# Designing an antibody against an MbtH protein

This site on an MbtH protein from Pseudonocardiaceae posed a mixed chemical problem. Acidic side chains, which are costly to strip of water, lay among prolines, aromatic rings and exposed loop backbone.

Target: MNTMTRFLRTEQTMAFPHGRLIASHDGVNFVLAPDGWDRLAGARPRHAMLVSREDAEDWCEREGWDLHLLDEVPATS

Starting antibody Fv: VH: QVQLVQSGAEVKKPGASVKVSCKASGYTFTNDRMNWMRQAPGQGLEWMGWIYPRNRYTTYADKFQGRVTFTLDTSISTAYMELSRLRSDDTAVYYCARLVFRPSSSYSYWGQGTLVTVSS VL: DVVMTQSPLSLPVTLGQPASISCRSSQSLLYITGHNSLHWYLQKPGQSPQLLIYLASNRASGVPDRFSGSGSGTDFTLKISRVEAEDVGVYYCMQRLFKLATFGQGTKLEIK

Co-folded model of the target and the binder:
């Protein structure tokens, strides 16, 4: 019953100067949006880099998001 | 201890606007989203959206997009919901509700409700 | 949108007897943590809704232990082991897993 969620950060862009946060679980990817986690239709972005839970928390604080969202990733679509 | 106290009942004409206040106490106002719900007479609960005081992000349910605005006054721990271009089917009790991530991940605290009546 | 379907919509119960309310969702409500985004509220006559059960099975503070919740994924149940007069009202299930929070239609519990 040990399910592992991976967090990734996308490349910086003009619209997202600190990238976007992705959660990956069982081959399904979600991107963090203002209203929660949006499922990505395709594969995750090629240049997204794996980050630790602590790095994801730091990202949330920098971007003004409640870090408890990291525990509200859907298990399936 | 935690309280959400809403402004009093309002009677409005079609085409007007209404602004309902929700004063929070007993917790750190900026820590949690403030949600707004409404309930028409004899009907179920309908989610309208939320505002997050820490960063002022808002989300509005599609049905209300363009007519509803959520605002804040953090100096007095108060959230506001303004609904414009009122029509008779906007008659409802409007509630504010605090989203608490821990422990509930749910709307643990609700205001007492504000009846808004829209009639000509 | 996630559709929440409650059954029954009207629930007359004899005082002191058990009651059971079903809630089904159109999509799984499971978080990666193993919790479900499924919550139960009671709205007593003339009152605001109050949280009864959160994350499918946890009683909110002050809620009597005759209330219990169970289920996972798409099928959930609220049970009252012995209905009391103060349990009268409308029961709602609610989810907020994705974007839009949605409520079930409500189940009106009344004493017959």
């Amino acid at each position: 019953m040990n399910t592992m969620t991976r967090f990734l950060r996308t490349e910086q862009t003009m619209a997202f100067p600190h990238g976007r946060l992705i959660a990956s679980h069982d081959g399904v990817n979600f991107v963090l949006a203002p209203d929660g986690w949006d499922r990505l239709a395709g594969a995750r972005p090629r240049h997204a880099m794996l980050v630790s839970r602590e790095d994801a928390e730091d990202w949330c604080e920098r971007e003004g998001w409640d870090l408890h969202l990291l525990d509200e990733v859907p298990a399936t679509s | 201890q935690v309280q959400l106290v809403q402004s009093g009942a309002e009677v409005k004409k079609p085409g007007a606007s209404v602004k309902v206040s929700c004063k929070a106490s007993g917790y750190t106002f900026t820590n949690d989203r403030m949600n707004w719900m409404r309930q028409a007479p004899g009907q179920g609960l309908e989610w309208m959206g939320w505002i997050y005081p820490r960063n002022r992000y808002t989300t509005y349910a599609d049905k209300f997009q363009g007519r509803v605005t959520f605002t804040l006054d953090t100096s007095i721990s108060t959230a506001y919901m303004e609904l414009s271009r009122l029509r008779s089917d906007d008659t409802a009790v409007y509630y504010c509700a605090r989203l608490v991530f821990r422990p509930s991940s749910s709307y643990s605290y609700w205001g007492q409700g504000t009846l808004v009546t829209v009639s000509s | 949108d996630v559709v929440m379907t409650q059954s029954p919509l009207s629930l007359p119960v004899t005082l002191g007897q058990p009651a059971s309310i079903s809630c089904r969702s159109s999509q799984s409500l499971l978080y990666i943590t193993g919790h479900n985004s499924l919550h139960w509220y009671l709205q007593k006559p003339g009152q605001s809704p109050q949280l009864l059960i959160y994350l499918a099975s946890n009683r909110a503070s002050g809620v009597p232990d005759r209330f219990s919740g169970s289920g996972s994924g798409t099928d959930f149940t609220l049970k009252i082991s012995r209905v009391e007069a103060e349990d009268v009202g409308v029961y709602y299930c609610m989810q907020r897993l994705f974007k839009l929070a949605t409520f079930g239609q409500g189940t009106k519990l009344e004493i017959k």

Numbering is sequential along each chain. Antibody residues are marked VH or VL, and unmarked residues belong to the target. However plausible, all structures and binding effects described here were predicted rather than measured. Each design was built on and compared with the template, the best design so far, initially the starting Fv.

## Design 1

VH p.Arg102His + VL p.Thr33Val greatly underperformed in silico. VH Arg102 had formed a salt bridge with Asp71 and rested against His68, while VL Thr33 also touched Asp71. The variant could not be placed reliably, but a shorter, mostly neutral histidine would probably be a poor partner for the carboxylate.

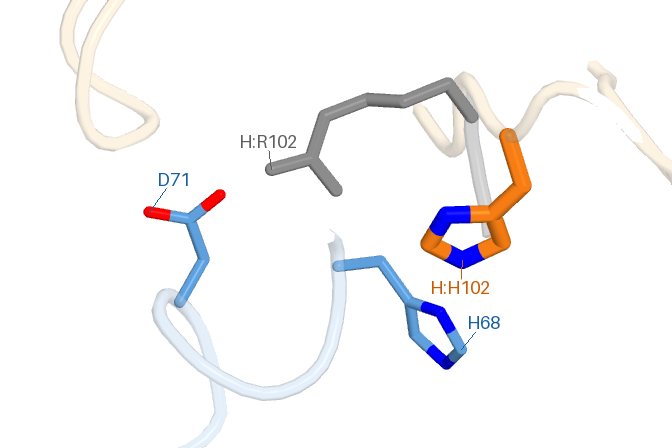
VH p.Arg102His is shown near His68 and Asp71, with the old side chain gray, the new one orange and target residues blue. Each close-up shows one of several predicted models, with close polar atoms joined by dashes; the text counts only contacts that most of the models share.

## Design 2

With VH p.Asn55Ser + VH p.Tyr57Met + VL p.Arg96Trp, the modelled interaction became much weaker. In the template, VH Asn55 hydrogen-bonded to the Gly64 backbone, VH Tyr57 lay against Pro34, and VL Arg96 paired with Glu72. No dependable structure emerged to show which contacts survived.

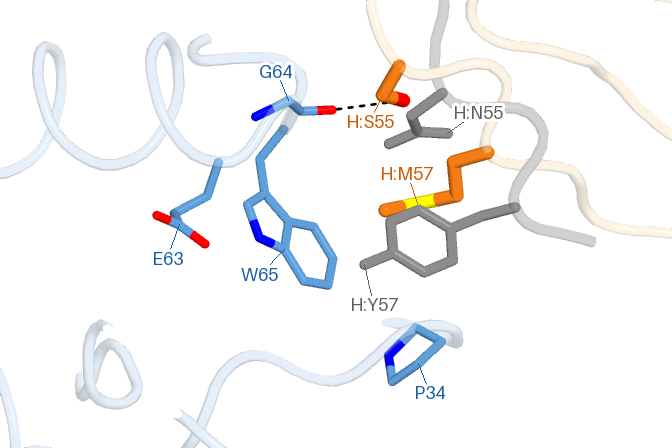
VH p.Asn55Ser + VH p.Tyr57Met are shown with Pro34, Glu63, Gly64 and Trp65.

## Design 3

VL p.Ile32Val + VL p.Arg96Tyr underperformed by a wide margin in silico. VL Ile32 had nestled among Thr5, His25, Val73 and Ala75. The new pose was uncertain, though trimming that side chain and removing the charge facing Glu72 could both have contributed.

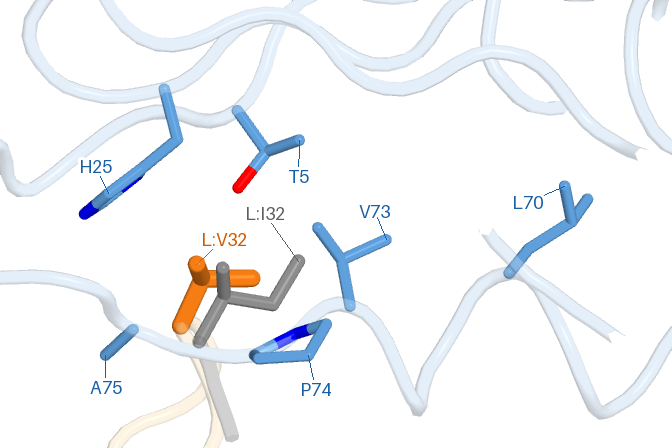
VL p.Ile32Val is shown among Thr5, His25, Val73 and Ala75.

## Design 4

The modelled interaction weakened sharply with VH p.Tyr52Trp + VH p.Arg102Lys + VL p.Leu30Ile. VH Tyr52 had leaned on Trp65 and Asp66, and VL Leu30 on Ala75. Keeping a positive charge at the position facing Asp71 did not suffice for this combination, and without a trustworthy pose the cause remained open.

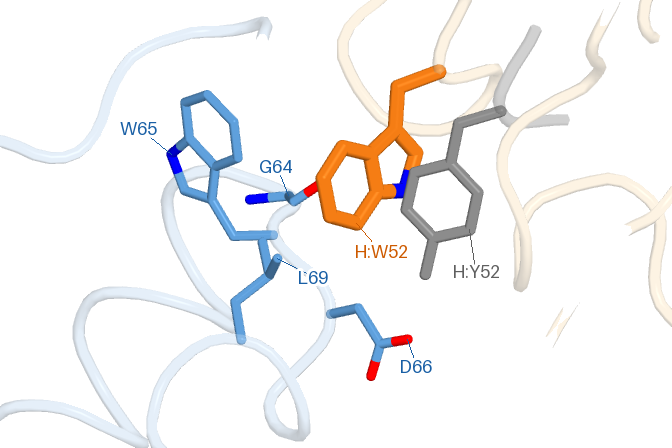
VH p.Tyr52Trp is shown beside Gly64, Trp65, Asp66 and Leu69.

## Design 5

VH p.Phe101Thr + VL p.Tyr31Phe underperformed in silico. VH Phe101 had spanned Asp66, His68, Leu69 and Glu72, the last also touched by VL Tyr31. Threonine was probably too small to cover that surface, although the variant's placement was unresolved.

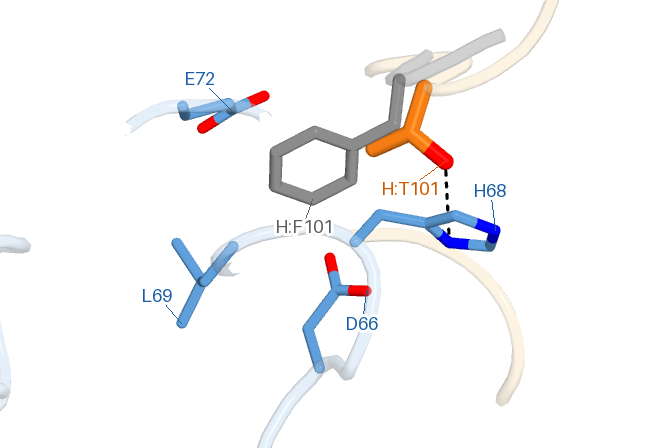
VH p.Phe101Thr is shown with Asp66, His68, Leu69 and Glu72.

## Design 6

With VL p.Ile32Thr + VL p.Lys99Arg, the modelled interaction became much stronger. VL Thr32 kept the backbone hydrogen bond to Val73 and the packing against His25, Val73 and Ala75, while hydrogen-bonding to Thr5, which isoleucine had only touched. VL Arg99 retained lysine's salt bridge with Asp35 and also reached Asp38.

Threonine offers a hydroxyl on a branched frame, and arginine's broad guanidinium can span neighbouring carboxylates. Either could explain the gain, which came although VH Tyr52 stopped packing against Asp66, and VL Leu30 against Ala75. This design became the template.

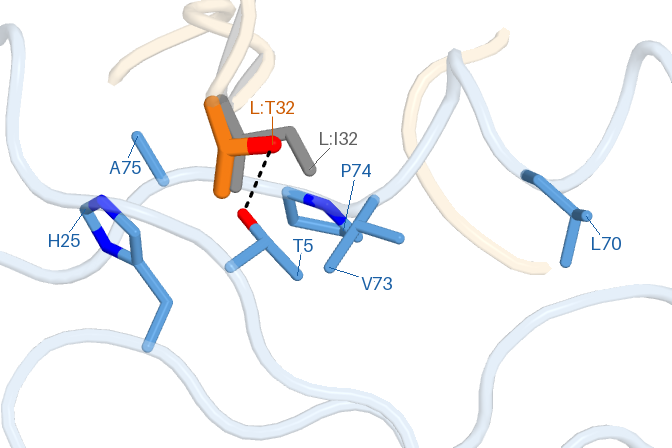
VL p.Ile32Thr is shown among Thr5, His25, Val73 and Ala75.

## Design 7

VH p.Asn55Ser + VL p.Leu30Ile left the modelled interaction far weaker. VH Ser55 only grazed Gly64, apparently too short to keep asparagine's hydrogen bond. VL Ile30 preserved the backbone bond to Ala75 and restored packing there, which suggested that the cost lay in VH.

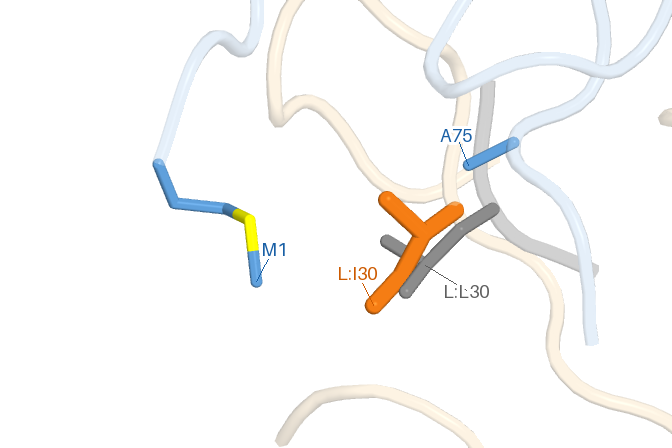
VL p.Leu30Ile is shown near Met1 and Ala75.

## Design 8

In silico, VL p.Arg96Tyr + VL p.Arg99Lys underperformed heavily. VL Tyr96 lost the salt bridge to Glu72 and found no lasting partner, whereas VL Lys99 still paired with Asp35 and Asp38. The lost bridge was the likelier cause, although contacts also shifted elsewhere.

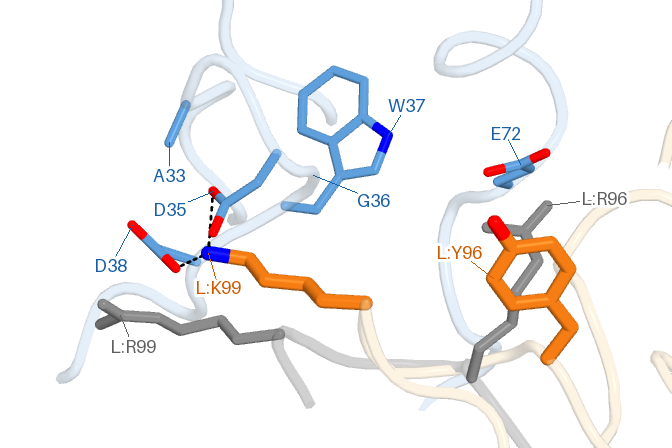
VL p.Arg96Tyr + VL p.Arg99Lys are shown with Asp35, Asp38 and Glu72.

## Design 9

After VH p.Trp50Tyr + VH p.Phe101Tyr + VL p.Leu30Phe, the modelled interaction grew weaker. VH Tyr50 exchanged packing against Pro34 and Asp35 for a hydrogen bond to the Pro34 backbone, and VH Tyr101 lost touch with Leu69. VL Phe30 kept the backbone bond to Ala75. The new polar contact perhaps failed to repay the lost packing.

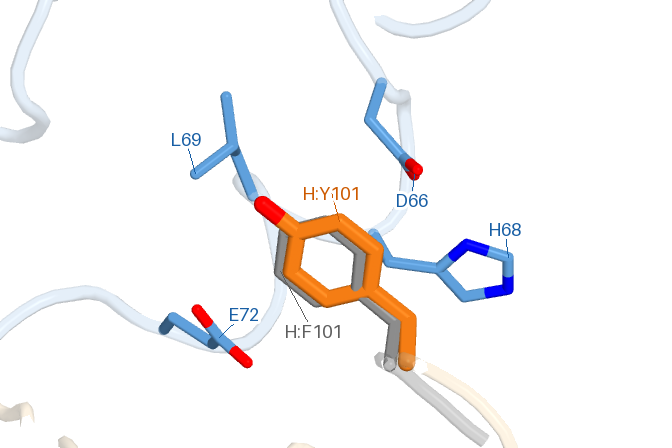
VH p.Phe101Tyr is shown with Asp66, His68, Leu69 and Glu72.

## Design 10

VH p.Asn31Arg + VH p.Tyr52Asn + VH p.Ser104Thr outperformed the template in silico. Where VH Asn31 had merely brushed Asp66, arginine formed a salt bridge with Glu61. VH Asn52 traded tyrosine's packing against Trp65 for a hydrogen bond to the Gly64 backbone. Neither residue at VH 104 engaged the target consistently.

Nearby, VH Arg54 gained a salt bridge with Glu61, and VH Asn55 a hydrogen bond to the Glu63 backbone. Removing the bulky ring may have let their loop settle against the target. All three substitutions passed into the new template.

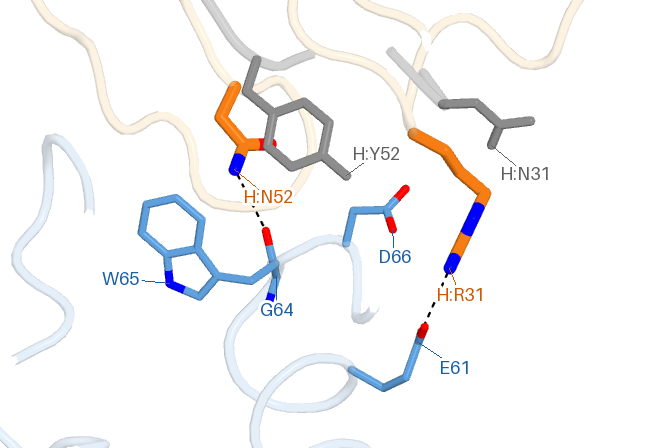
VH p.Asn31Arg + VH p.Tyr52Asn are shown with Glu61, Gly64, Trp65 and Asp66.

## Design 11

The modelled interaction became far weaker with VH p.Arg31Ile + VH p.Arg54Gln + VH p.Asn55Asp. The salt bridges to Glu61 disappeared, as did hydrogen bonds to the backbone from Glu63 to Trp65. Aspartate lacks asparagine's hydrogen-bond donor, and its charge was probably unwelcome beside this acidic patch.

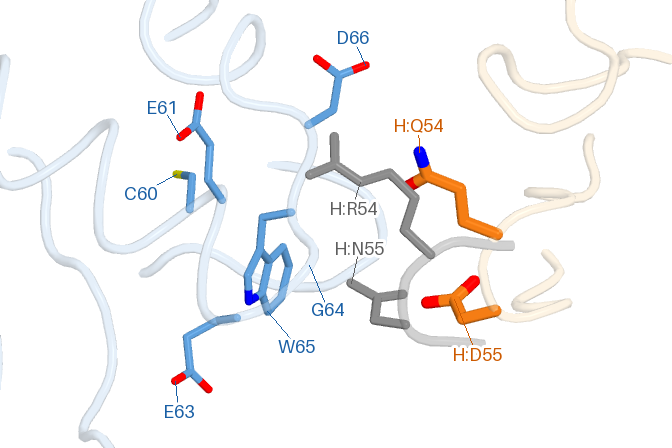
VH p.Arg54Gln + VH p.Asn55Asp are shown with Glu61, Glu63, Gly64 and Trp65.

## Design 12

VH p.Arg31Asn + VL p.Thr32Ile + VL p.Arg99Lys, all returns to starting residues, greatly underperformed in silico. They respectively gave up the Glu61 salt bridge, the Thr5 hydrogen bond and the Asp38 salt bridge. This supported the collective value of those polar contacts without ranking them.

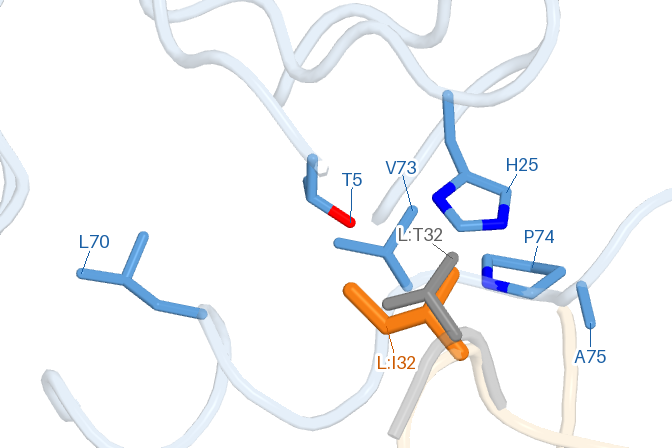
VL p.Thr32Ile is shown among Thr5, His25, Val73 and Ala75.

## Design 13

VH p.Arg31Tyr + VH p.Tyr57Leu + VL p.Leu97Tyr made the modelled interaction much weaker. In the template, VH Arg31 paired with Glu61, VH Tyr57 covered Pro34 and Trp65, and VL Leu97 met Pro74. Lost charge and altered shape were both plausible causes, but no reliable complex was obtained.

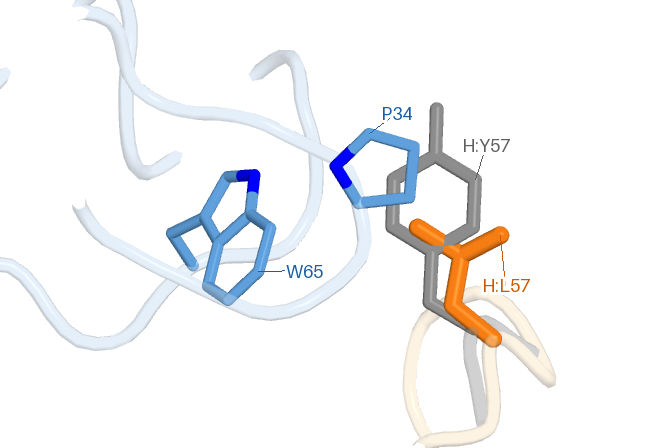
VH p.Tyr57Leu is overlaid on the template's pose beside Pro34 and Trp65.

## Design 14

The pair VL p.Tyr31Leu + VL p.Arg99Lys underperformed in silico. VL Leu31 still rested against Glu72. VL Lys99, however, scarcely reached Asp35, whereas arginine had lain along the stretch from Asp35 to Asp38. That retreat offered the clearest explanation, though VH Arg54 also lost its bond to the Trp65 backbone.

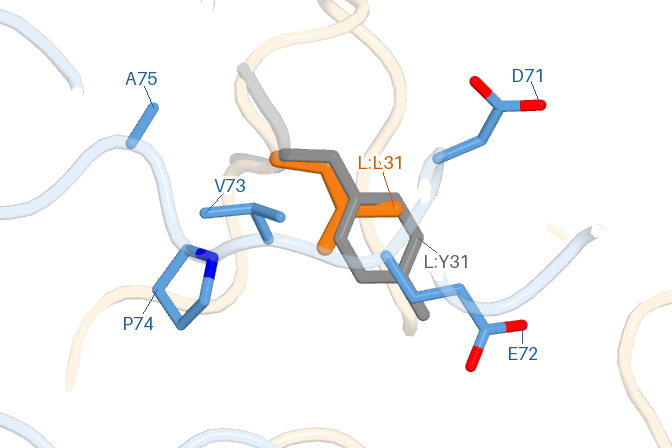
VL p.Tyr31Leu is shown beside the segment from Asp71 to Ala75.

## Design 15

With VH p.Tyr57Gly + VL p.Tyr31His, the modelled interaction weakened greatly. Glycine removed the ring that had covered Pro34 and Trp65 and may have loosened the loop. The pose was too uncertain to show whether VL His31 still met Glu72.

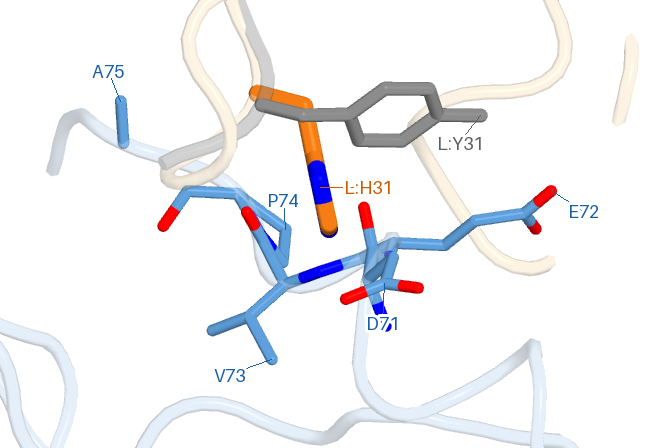
VL p.Tyr31His is overlaid on the template's pose beside Asp71 through Ala75.

## Design 16

VH p.Asn55Tyr + VH p.Arg102Leu + VL p.Arg99Lys underperformed severely in silico. VH Tyr55 added contacts with Trp65, but VH Arg31 lost its bridge to Glu61 and VH Asn52 its bond to Gly64, perhaps displaced by the ring. VH Leu102 still touched His68 but could not pair with Asp71, while VL Lys99 kept its salt bridges. Local gains apparently did not offset the lost polar contacts.

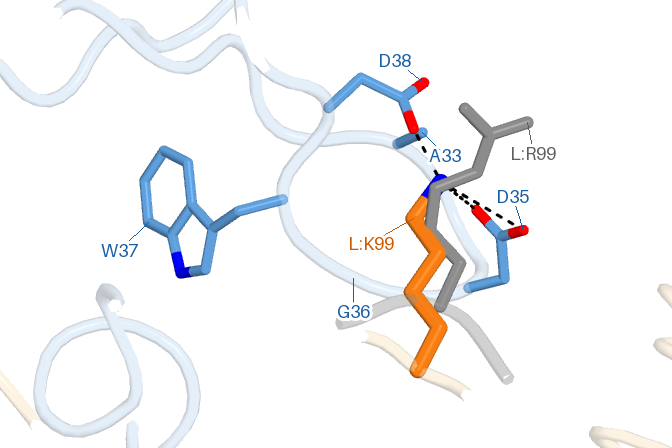
VL p.Arg99Lys is shown with Asp35, Gly36, Trp37 and Asp38.

## What the target wants from a binder

Design 10 was the best overall and far outperformed the starting Fv in silico, with a confidently predicted interface. It carried VH p.Asn31Arg + VH p.Tyr52Asn + VH p.Ser104Thr + VL p.Ile32Thr + VL p.Lys99Arg.

Final antibody Fv: VH: QVQLVQSGAEVKKPGASVKVSCKASGYTFTRDRMNWMRQAPGQGLEWMGWINPRNRYTTYADKFQGRVTFTLDTSISTAYMELSRLRSDDTAVYYCARLVFRPTSSYSYWGQGTLVTVSS VL: DVVMTQSPLSLPVTLGQPASISCRSSQSLLYTTGHNSLHWYLQKPGQSPQLLIYLASNRASGVPDRFSGSGSGTDFTLKISRVEAEDVGVYYCMQRLFRLATFGQGTKLEIK

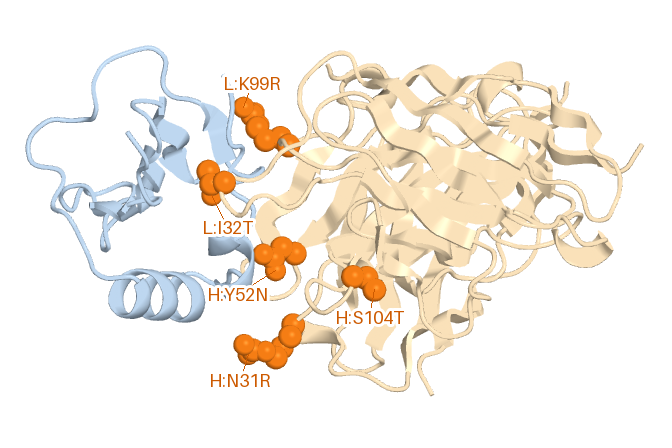
The final complex is shown with the target pale blue, the antibody pale orange and the substituted side chains as orange spheres.

Because substitutions always came in groups, the preferences at single positions remain inferences. The predictions favored arginines facing the acidic residues: VH 31 and VH 54 for Glu61, VH 102 for Asp71, VL 96 for Glu72, and VL 99 for Asp35 and Asp38.

They also favored compact hydrogen-bonding side chains, with VH Asn52 and VH Asn55 along the backbone around Gly64, and VL Thr32 beside Thr5. Packing came from VH Trp50 and VH Tyr57 around Pro34, Asp35 and Trp65, from VH Phe101 over His68 and Leu69, and from VL Leu97 and VL Phe98 against Pro74.

The predictions disfavored combinations that neutralized the arginines or exchanged them for lysine, changed the size or charge of VH Asn55, or replaced the rings at VH 50, VH 57, VH 101 or VL 31, even with close chemical relatives.